Engineer: The surface this binder covers is a stretch of strands, bordered by helix and loop residues, on a DUF3168 domain-containing protein from Hyphomicrobiales.

The target is: MASPDLELQGAIVAHLKNYAPLTALVGQKIYDRPPATAQEPYVDIGEAQCLRADAECVDGQEVYLTLHAWSTYAGGFMEVKQVADAVVQALHQYPLVLPTNRLVSINHRNTMTFRDPDGITSHAAIRFIAFTERL

The starting 83-residue minibinder is: GELDVDVELEPGLTLRERYERMLDALVPIMERVDADVVRVRFTVEEEGVPPVIAVARRDGDDVDARVYDADTDELLAEFDMPL

The two are predicted to dock like this:
Amino acid sequence: MASPDLELQGAIVAHLKNYAPLTALVGQKIYDRPPATAQEPYVDIGEAQCLRADAECVDGQEVYLTLHAWSTYAGGFMEVKQVADAVVQALHQYPLVLPTNRLVSINHRNTMTFRDPDGITSHAAIRFIAFTERL
Amino acid sequence: GELDVDVELEPGLTLRERYERMLDALVPIMERVDADVVRVRFTVEEEGVPPVIAVARRDGDDVDARVYDADTDELLAEFDMPL
């Protein structure tokens, strides 16, 4: 019953809440599921997709993660990029400790920043790939 | 050098999905070419979706791409990706 994507999401939220370069920007507004009252800027854990990866005789999974940063668009992407960069620095190749799975690696894949369809929200989609194995 | 490329994307995608497809299309182009800057014009046969120009610049092992409205030059999106 140890879902690696669920364990990763929990570990990521806990780590980000203790990462000063990020909390200087968003405080403790780092959510698994943001409340309706969330005020920008904030970060949430968006999507996770597990694919089986039984390569090299290990019982493991690839977990594709997308985290999201949100900010008010002010003619540019400055604030949302600062938040996204802090998230990348916090997570890229960081050795998160999971409850029952082992994190083999987590790597930043890419970041996309853009204006949401509402024209007023800046959005960063921050994609990672993690490899986990069962203990 | 510089390289100009035209790419047509499928219709019916959300805004985020379109940006994901643009990013995913840029990767093999940047891996294949030896140019410092690549300009890709993305078009979609979909009402209300104007053409955009992605300008991808190589910086070592990374690529920084900026996406502009082809008519107004407004910056719409930025991508940061390793190769």
């Amino acid at each position: 019953m140890a879902s690696p994507d669920l364990e990763l999401q929990g570990a990521i939220v806990a780590h980000l809440k203790n990462y000063a370069p990020l909390t200087a920007l968003v405080g403790q507004k780092i959510y698994d599921r943001p409340p309706a009252t969330a005020q920008e800027p904030y970060v949430d854990i968006g999507e996770a997709q597990c694919l089986r990866a039984d390569a090299e005789c290990v019982d493991g999974q690839e977990v594709y993660l997308t985290l999201h940063a949100w900010s008010t668009y002010a003619g540019g992407f400055m604030e949302v990029k600062q938040v996204a960069d802090a998230v990348v620095q916090a997570l890229h190749q960081y050795p998160l400790v999971l409850p029952t799975n082992r994190l083999v690696s987590i790597n930043h894949r890419n970041t996309m920043t853009f204006r949401d369809p509402d024209g007023i929200t800046s959005h960063a989609a921050i994609r990672f790939i993690a490899f986990t194995e069962r203990l | 050098g510089e390289l100009d490329v035209d790419v047509e994307l499928e219709p019916g995608l959300t805004l985020r999905e379109r940006y994901e497809r643009m990013l995913d299309a840029l990767v093999p182009i940047m891996e294949r070419v030896d140019a410092d800057v690549v300009r890709v014009r993305f078009t979609v046969e979909e009402e209300g979706v104007p053409p955009v120009i992605a300008v991808a610049r190589r910086d070592g092992d990374d690529v920084d791409a900026r996406v502009y409205d082809a008519d107004t030059d407004e910056l719409l999106a930025e991508f940061d990706m390793p190769l």

How do they meet?

Analyst: All structures and binding outcomes here are computed, not measured. The binder's helix 1 lies across target Asn110, Met112 and Phe114, while its strand 5 forms backbone hydrogen bonds with target Thr111 and Thr113.

Engineer: Does the first trial, L23K+L76W+D80Y, strengthen the binder's hold?

Analyst: No, predicted binding gets far weaker, with no reliable placement. Binder Leu23 normally rests against target Asn110 and Met112, where lysine's charge may be costly, but the two strand 5 replacements could also contribute.

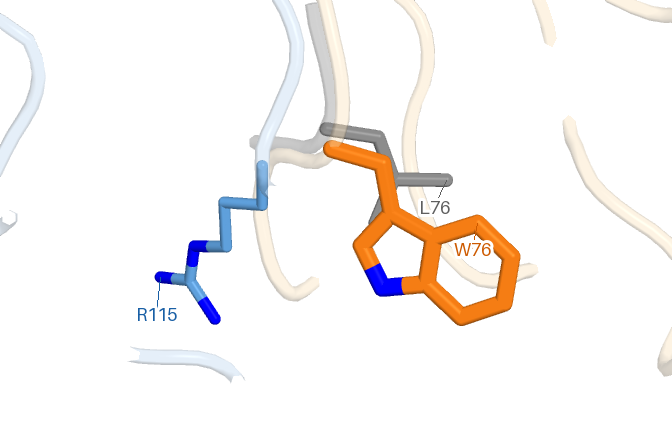
L76W beside target Arg115, with the old side chain gray, the new orange and target residues blue. Each close-up shows one of several predicted models, with close polar atoms joined by dashes; some don't hold up in repeat predictions, and the text doesn't count them.

Engineer: Does the L23F variant bind more tightly than the incumbent, our best design so far?

Analyst: No; modelled binding is far weaker, and the pose is uncertain. Phenylalanine is still hydrophobic, so its ring may simply fit poorly against target Asn110 and Met112.

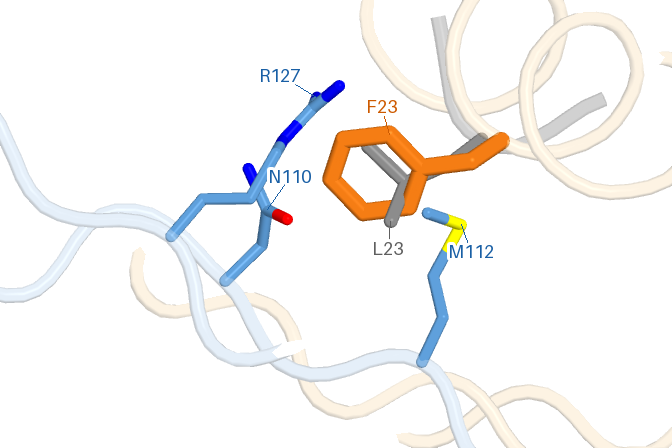
L23F with target Asn110, Met112 and Arg127.

Engineer: Which way does binding move with D80E?

Analyst: Neither way appreciably, by prediction, so the starting design stays. This strand residue keeps its backbone bond to target Thr111, though glutamate comes near the like charge of target Asp85.

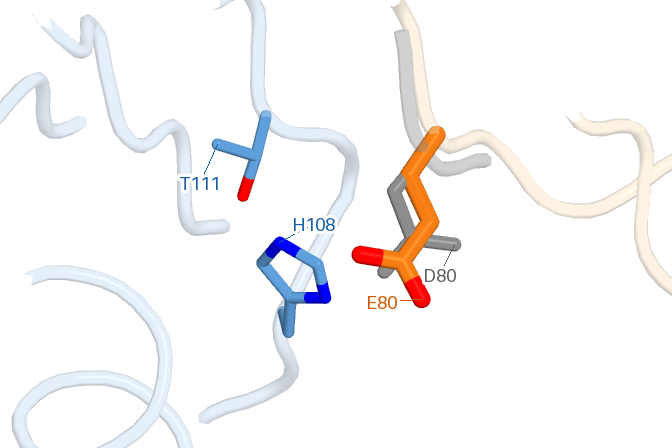
D80E with target His108 and Thr111.

Engineer: Is Y19L+D80S an upgrade?

Analyst: No, it's a predicted downgrade. Binder Leu19 keeps tyrosine's contact with target Phe114 and adds Met112, and serine preserves the backbone bond. Elsewhere, binder Met81 gains target Asn110 while binder Leu15 loses target Pro117. These contacts don't clearly explain the decline.

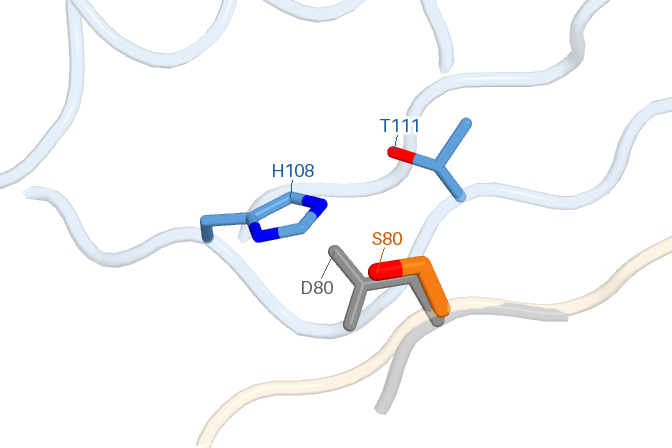
D80S with target His108 and Thr111.

Engineer: Is it true that M81F would leave binding unaffected?

Analyst: No, binding is expected to rise. On strand 5, methionine only grazes target Arg109 and Asn110, whereas phenylalanine settles against Asn110, perhaps because a rigid ring offers a broader face. This becomes the incumbent.

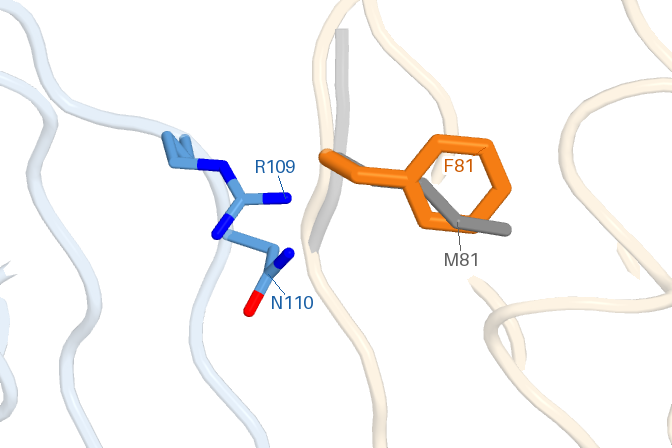
M81F with target Arg109 and Asn110.

Engineer: Does E20A+D80N strengthen the hold?

Analyst: No, computed binding gets much weaker, with no dependable pose. Glu20 on the binder's helix lies against target Met112 and forms a salt bridge with target Arg127. Alanine lacks that reach and charge, a plausible cause, though D80N is not ruled out.

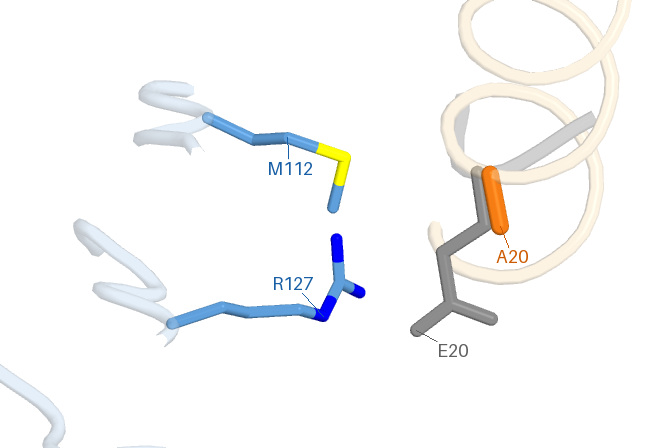
E20A laid onto the earlier design's pose, with target Met112 and Arg127.

Engineer: Does the Y19A variant bind more tightly than the incumbent?

Analyst: No; predicted binding is far weaker. Binder Tyr19 now covers target Met112 and Phe114, while alanine scarcely reaches Met112, probably leaving that hydrophobic patch underfilled. Binder Glu20 also loses its salt bridge.

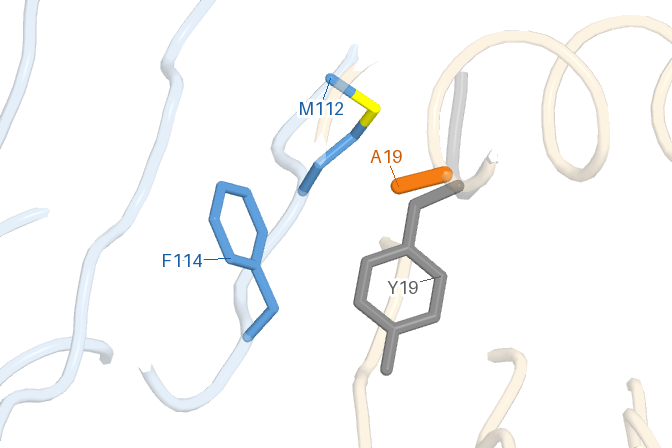
Y19A with target Met112 and Phe114.

Engineer: In which direction does Y19H take binding?

Analyst: Downward: modelled binding deteriorates sharply. Histidine retains target Phe114 but gives up Met112, and binder Glu20's bridge goes again. A smaller, more polar ring seems a poor substitute here.

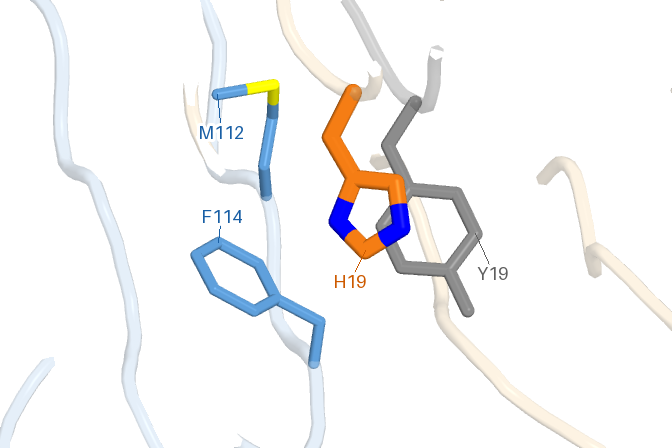
Y19H with target Met112 and Phe114.

Engineer: Is L23Q an upgrade over the incumbent?

Analyst: No, it's a large predicted downgrade. Glutamine keeps target Met112 but loses Asn110. New contacts, binder Leu15 with target Asp116 and binder Leu76's backbone with target Arg115, don't compensate. Taken with L23F, this suggests that leucine's shape and nonpolar character both matter.

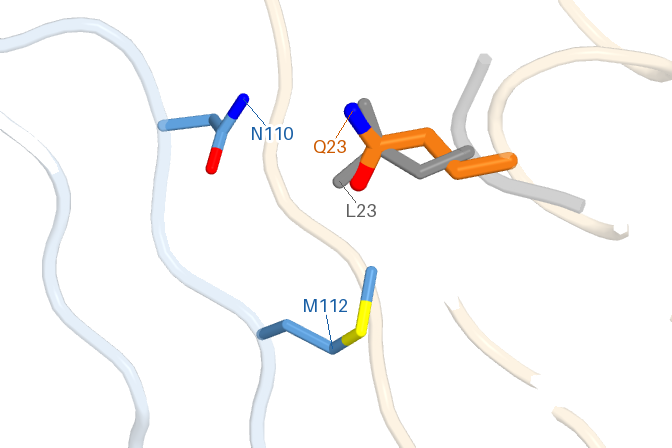
L23Q with target Asn110 and Met112.

Engineer: Would L76D+P82V leave binding unaffected?

Analyst: No, computed binding rises, and both strand 5 replacements carry forward. Binder Leu76 only skims the target, whereas Asp76 forms a salt bridge with target Arg115. Binder position 82 hardly meets target Arg109 either way, and binder Glu78 loses its packing against target Lys81. The new charge pair is the likelier cause, but no trial isolates it.

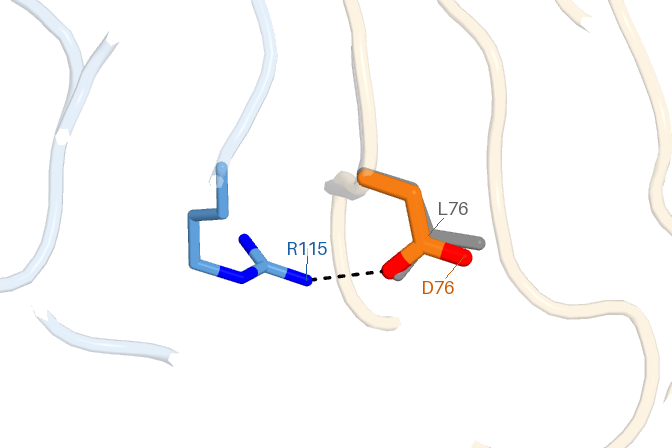
L76D with target Arg115.

Engineer: Does D71E strengthen binding?

Analyst: No, predicted binding stays roughly where it was, and the incumbent stands. Neither acid in this binder loop makes lasting target contact, although binder Glu78 loses one hydrogen bond to target Thr113.

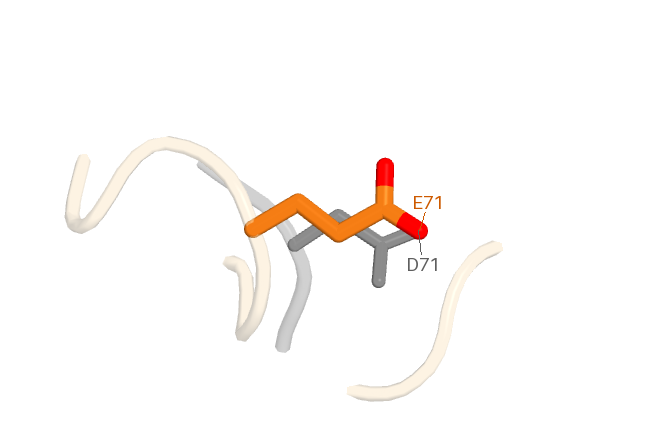
D71E, with no target residue close enough to draw.

Engineer: Does Y19A, made on the current incumbent, bind more tightly?

Analyst: No; modelled binding is weaker, though the drop is smaller than before. Alanine only brushes target Met112 and Phe114, which tyrosine covers, again suggesting a gap. Binder Glu78 gains packing against target Phe77 and Lys81 but loses a hydrogen bond to target Thr113.

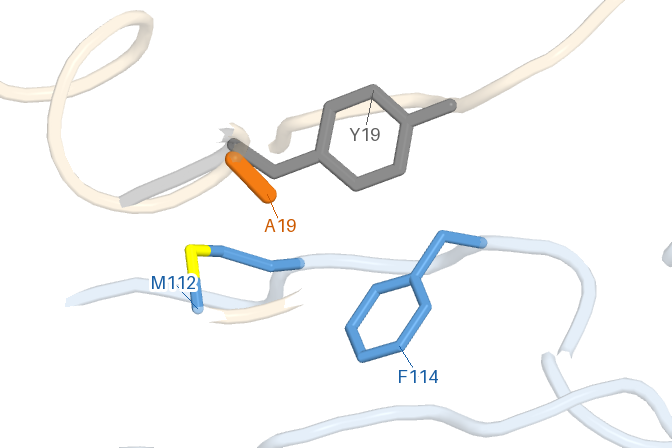
Y19A beside target Met112 and Phe114.

Engineer: Which way does binding go with E20G+L23P+E74K?

Analyst: Steeply downward in the prediction, with no trustworthy placement. The replacements remove binder Glu20's salt bridge to target Arg127, binder Leu23's packing side chain, and the bridge from Glu74, in a binder loop, to target Arg115. Glycine and proline also tend to destabilize helices, and lysine could repel arginine. Their shares cannot be separated.

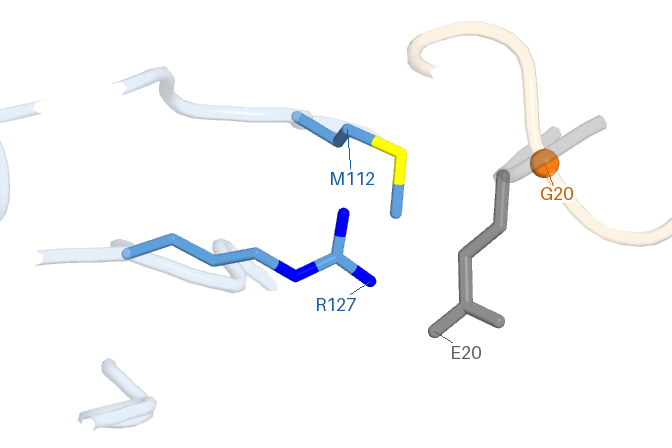
E20G laid onto the earlier design's pose, with target Met112 and Arg127.

Engineer: Is L75N an upgrade?

Analyst: No, it's a severe computed downgrade, and the pose is unresolved. Leu75, in a binder loop, leans on target Phe77 and makes a backbone hydrogen bond to target Arg115. Asparagine is similar in size but polar, so it probably suits the aromatic ring poorly.

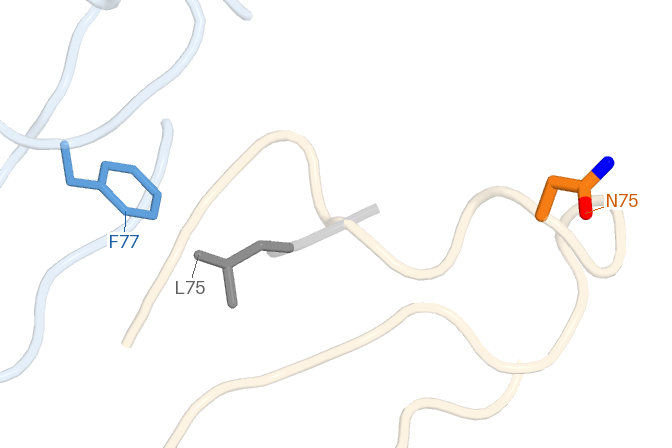
L75N laid onto the earlier design's pose, with target Phe77.

Engineer: Is it true that L15A+R16Y+Y19A would leave binding unaffected?

Analyst: No, binding is predicted to rise, and all three helix replacements join the incumbent. Binder Arg16 touches target Phe114 and pairs with target Glu47, but sits near the like charge of target Arg127. Tyrosine gives up both charge interactions and spreads over target Met112, Phe114 and Ala125. Binder position 15 shifts from target Asp116 and Pro117 to Phe114, while binder Ala19 keeps only Phe114. Binder Glu78 regains packing against target Lys81 and loses a hydrogen bond to target Thr113.

Engineer: How does that square with Y19A alone?

Analyst: Binder Tyr16 may take over the patch that Tyr19 covered, making alanine acceptable. That is an inference, since the three arrive together, but a replacement that costs on its own can evidently belong to a favorable combination.

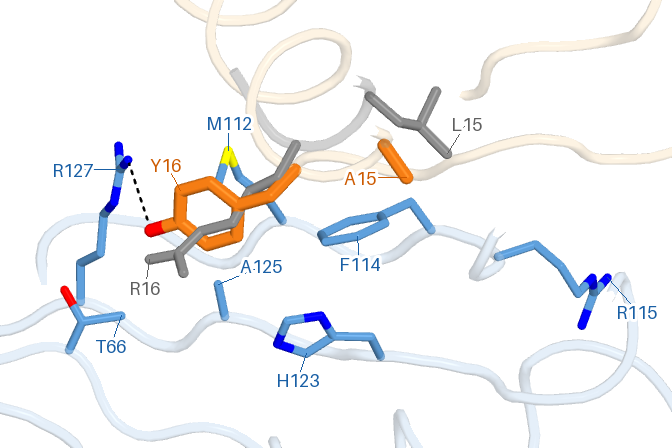
R16Y and L15A with target residues including Met112, Phe114, Ala125 and Arg127.

Engineer: Does A19D+A77E+D80Y strengthen the hold?

Analyst: No, expected binding gets far weaker, with no credible pose. Binder Ala19 and Ala77 meet target Phe114 from helix and strand, and burying acids against that ring is probably costly. The part played by D80Y is unknown.

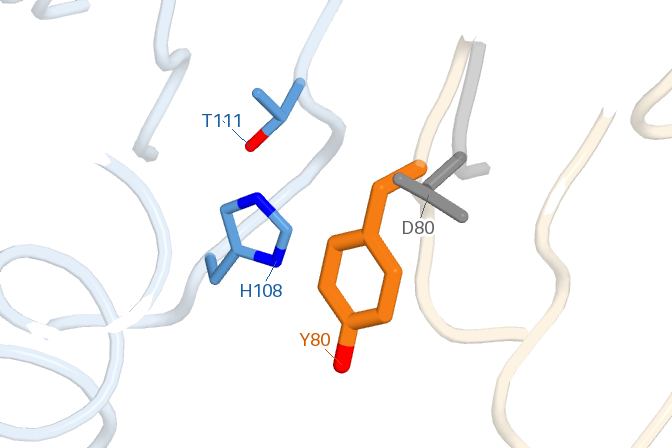
D80Y with target His108 and Thr111.

Engineer: Does the V27I+P28D+D71E variant bind more tightly than the incumbent?

Analyst: No, predicted binding is essentially unchanged, so these are not kept. None of these helix and loop positions consistently touches the target, before or after. Binder Tyr16 adds target His68 and binder Ala19 adds target Met112, without evident benefit.

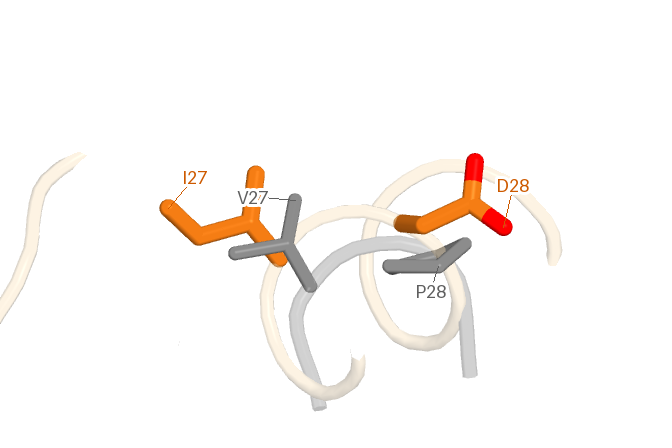
V27I and P28D, with no target residue close enough to draw.

Engineer: Which design is best overall?

Analyst: The one carrying L15A+R16Y+Y19A+L76D+M81F+P82V. It has a confidently modelled interface and is predicted to bind far better than the start.

Its sequence is: GELDVDVELEPGLTAYERAERMLDALVPIMERVDADVVRVRFTVEEEGVPPVIAVARRDGDDVDARVYDADTDELDAEFDFVL

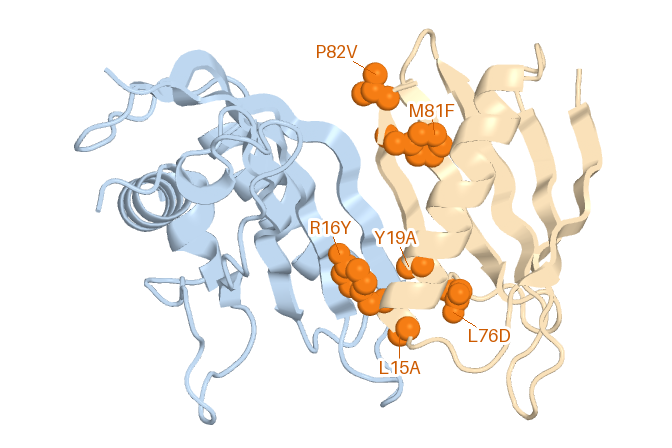
The whole final complex, target pale blue and binder pale orange, with side chains that differ from the start as orange spheres.

Engineer: What does this target want from a binder?

Analyst: The predictions favor covering target Met112 and Phe114 with a tyrosine from helix 1, best as binder Tyr16 alongside Ala15 and Ala19, with binder Ala77 and Phe79 closing in from the strand. They favor leucine at binder position 23, against target Asn110 and Met112, and at 75, against target Phe77. Phenylalanine is preferred to methionine at binder position 81, though its packing is not evident in the final complex.

Around that core, they favor backbone pairing of binder Glu78 and Asp80 with target Thr113 and Thr111, and acids facing positive charges: binder Glu20 at target Arg127 and binder Glu78 at target Lys81. Binder Asp76 may help too, though its bridge to target Arg115 is not among the final contacts.

They disfavor charge against the hydrophobic patch, polar substitutes for either leucine, a bulky ring at binder position 23, and removing the helix's interface tyrosine without supplying another.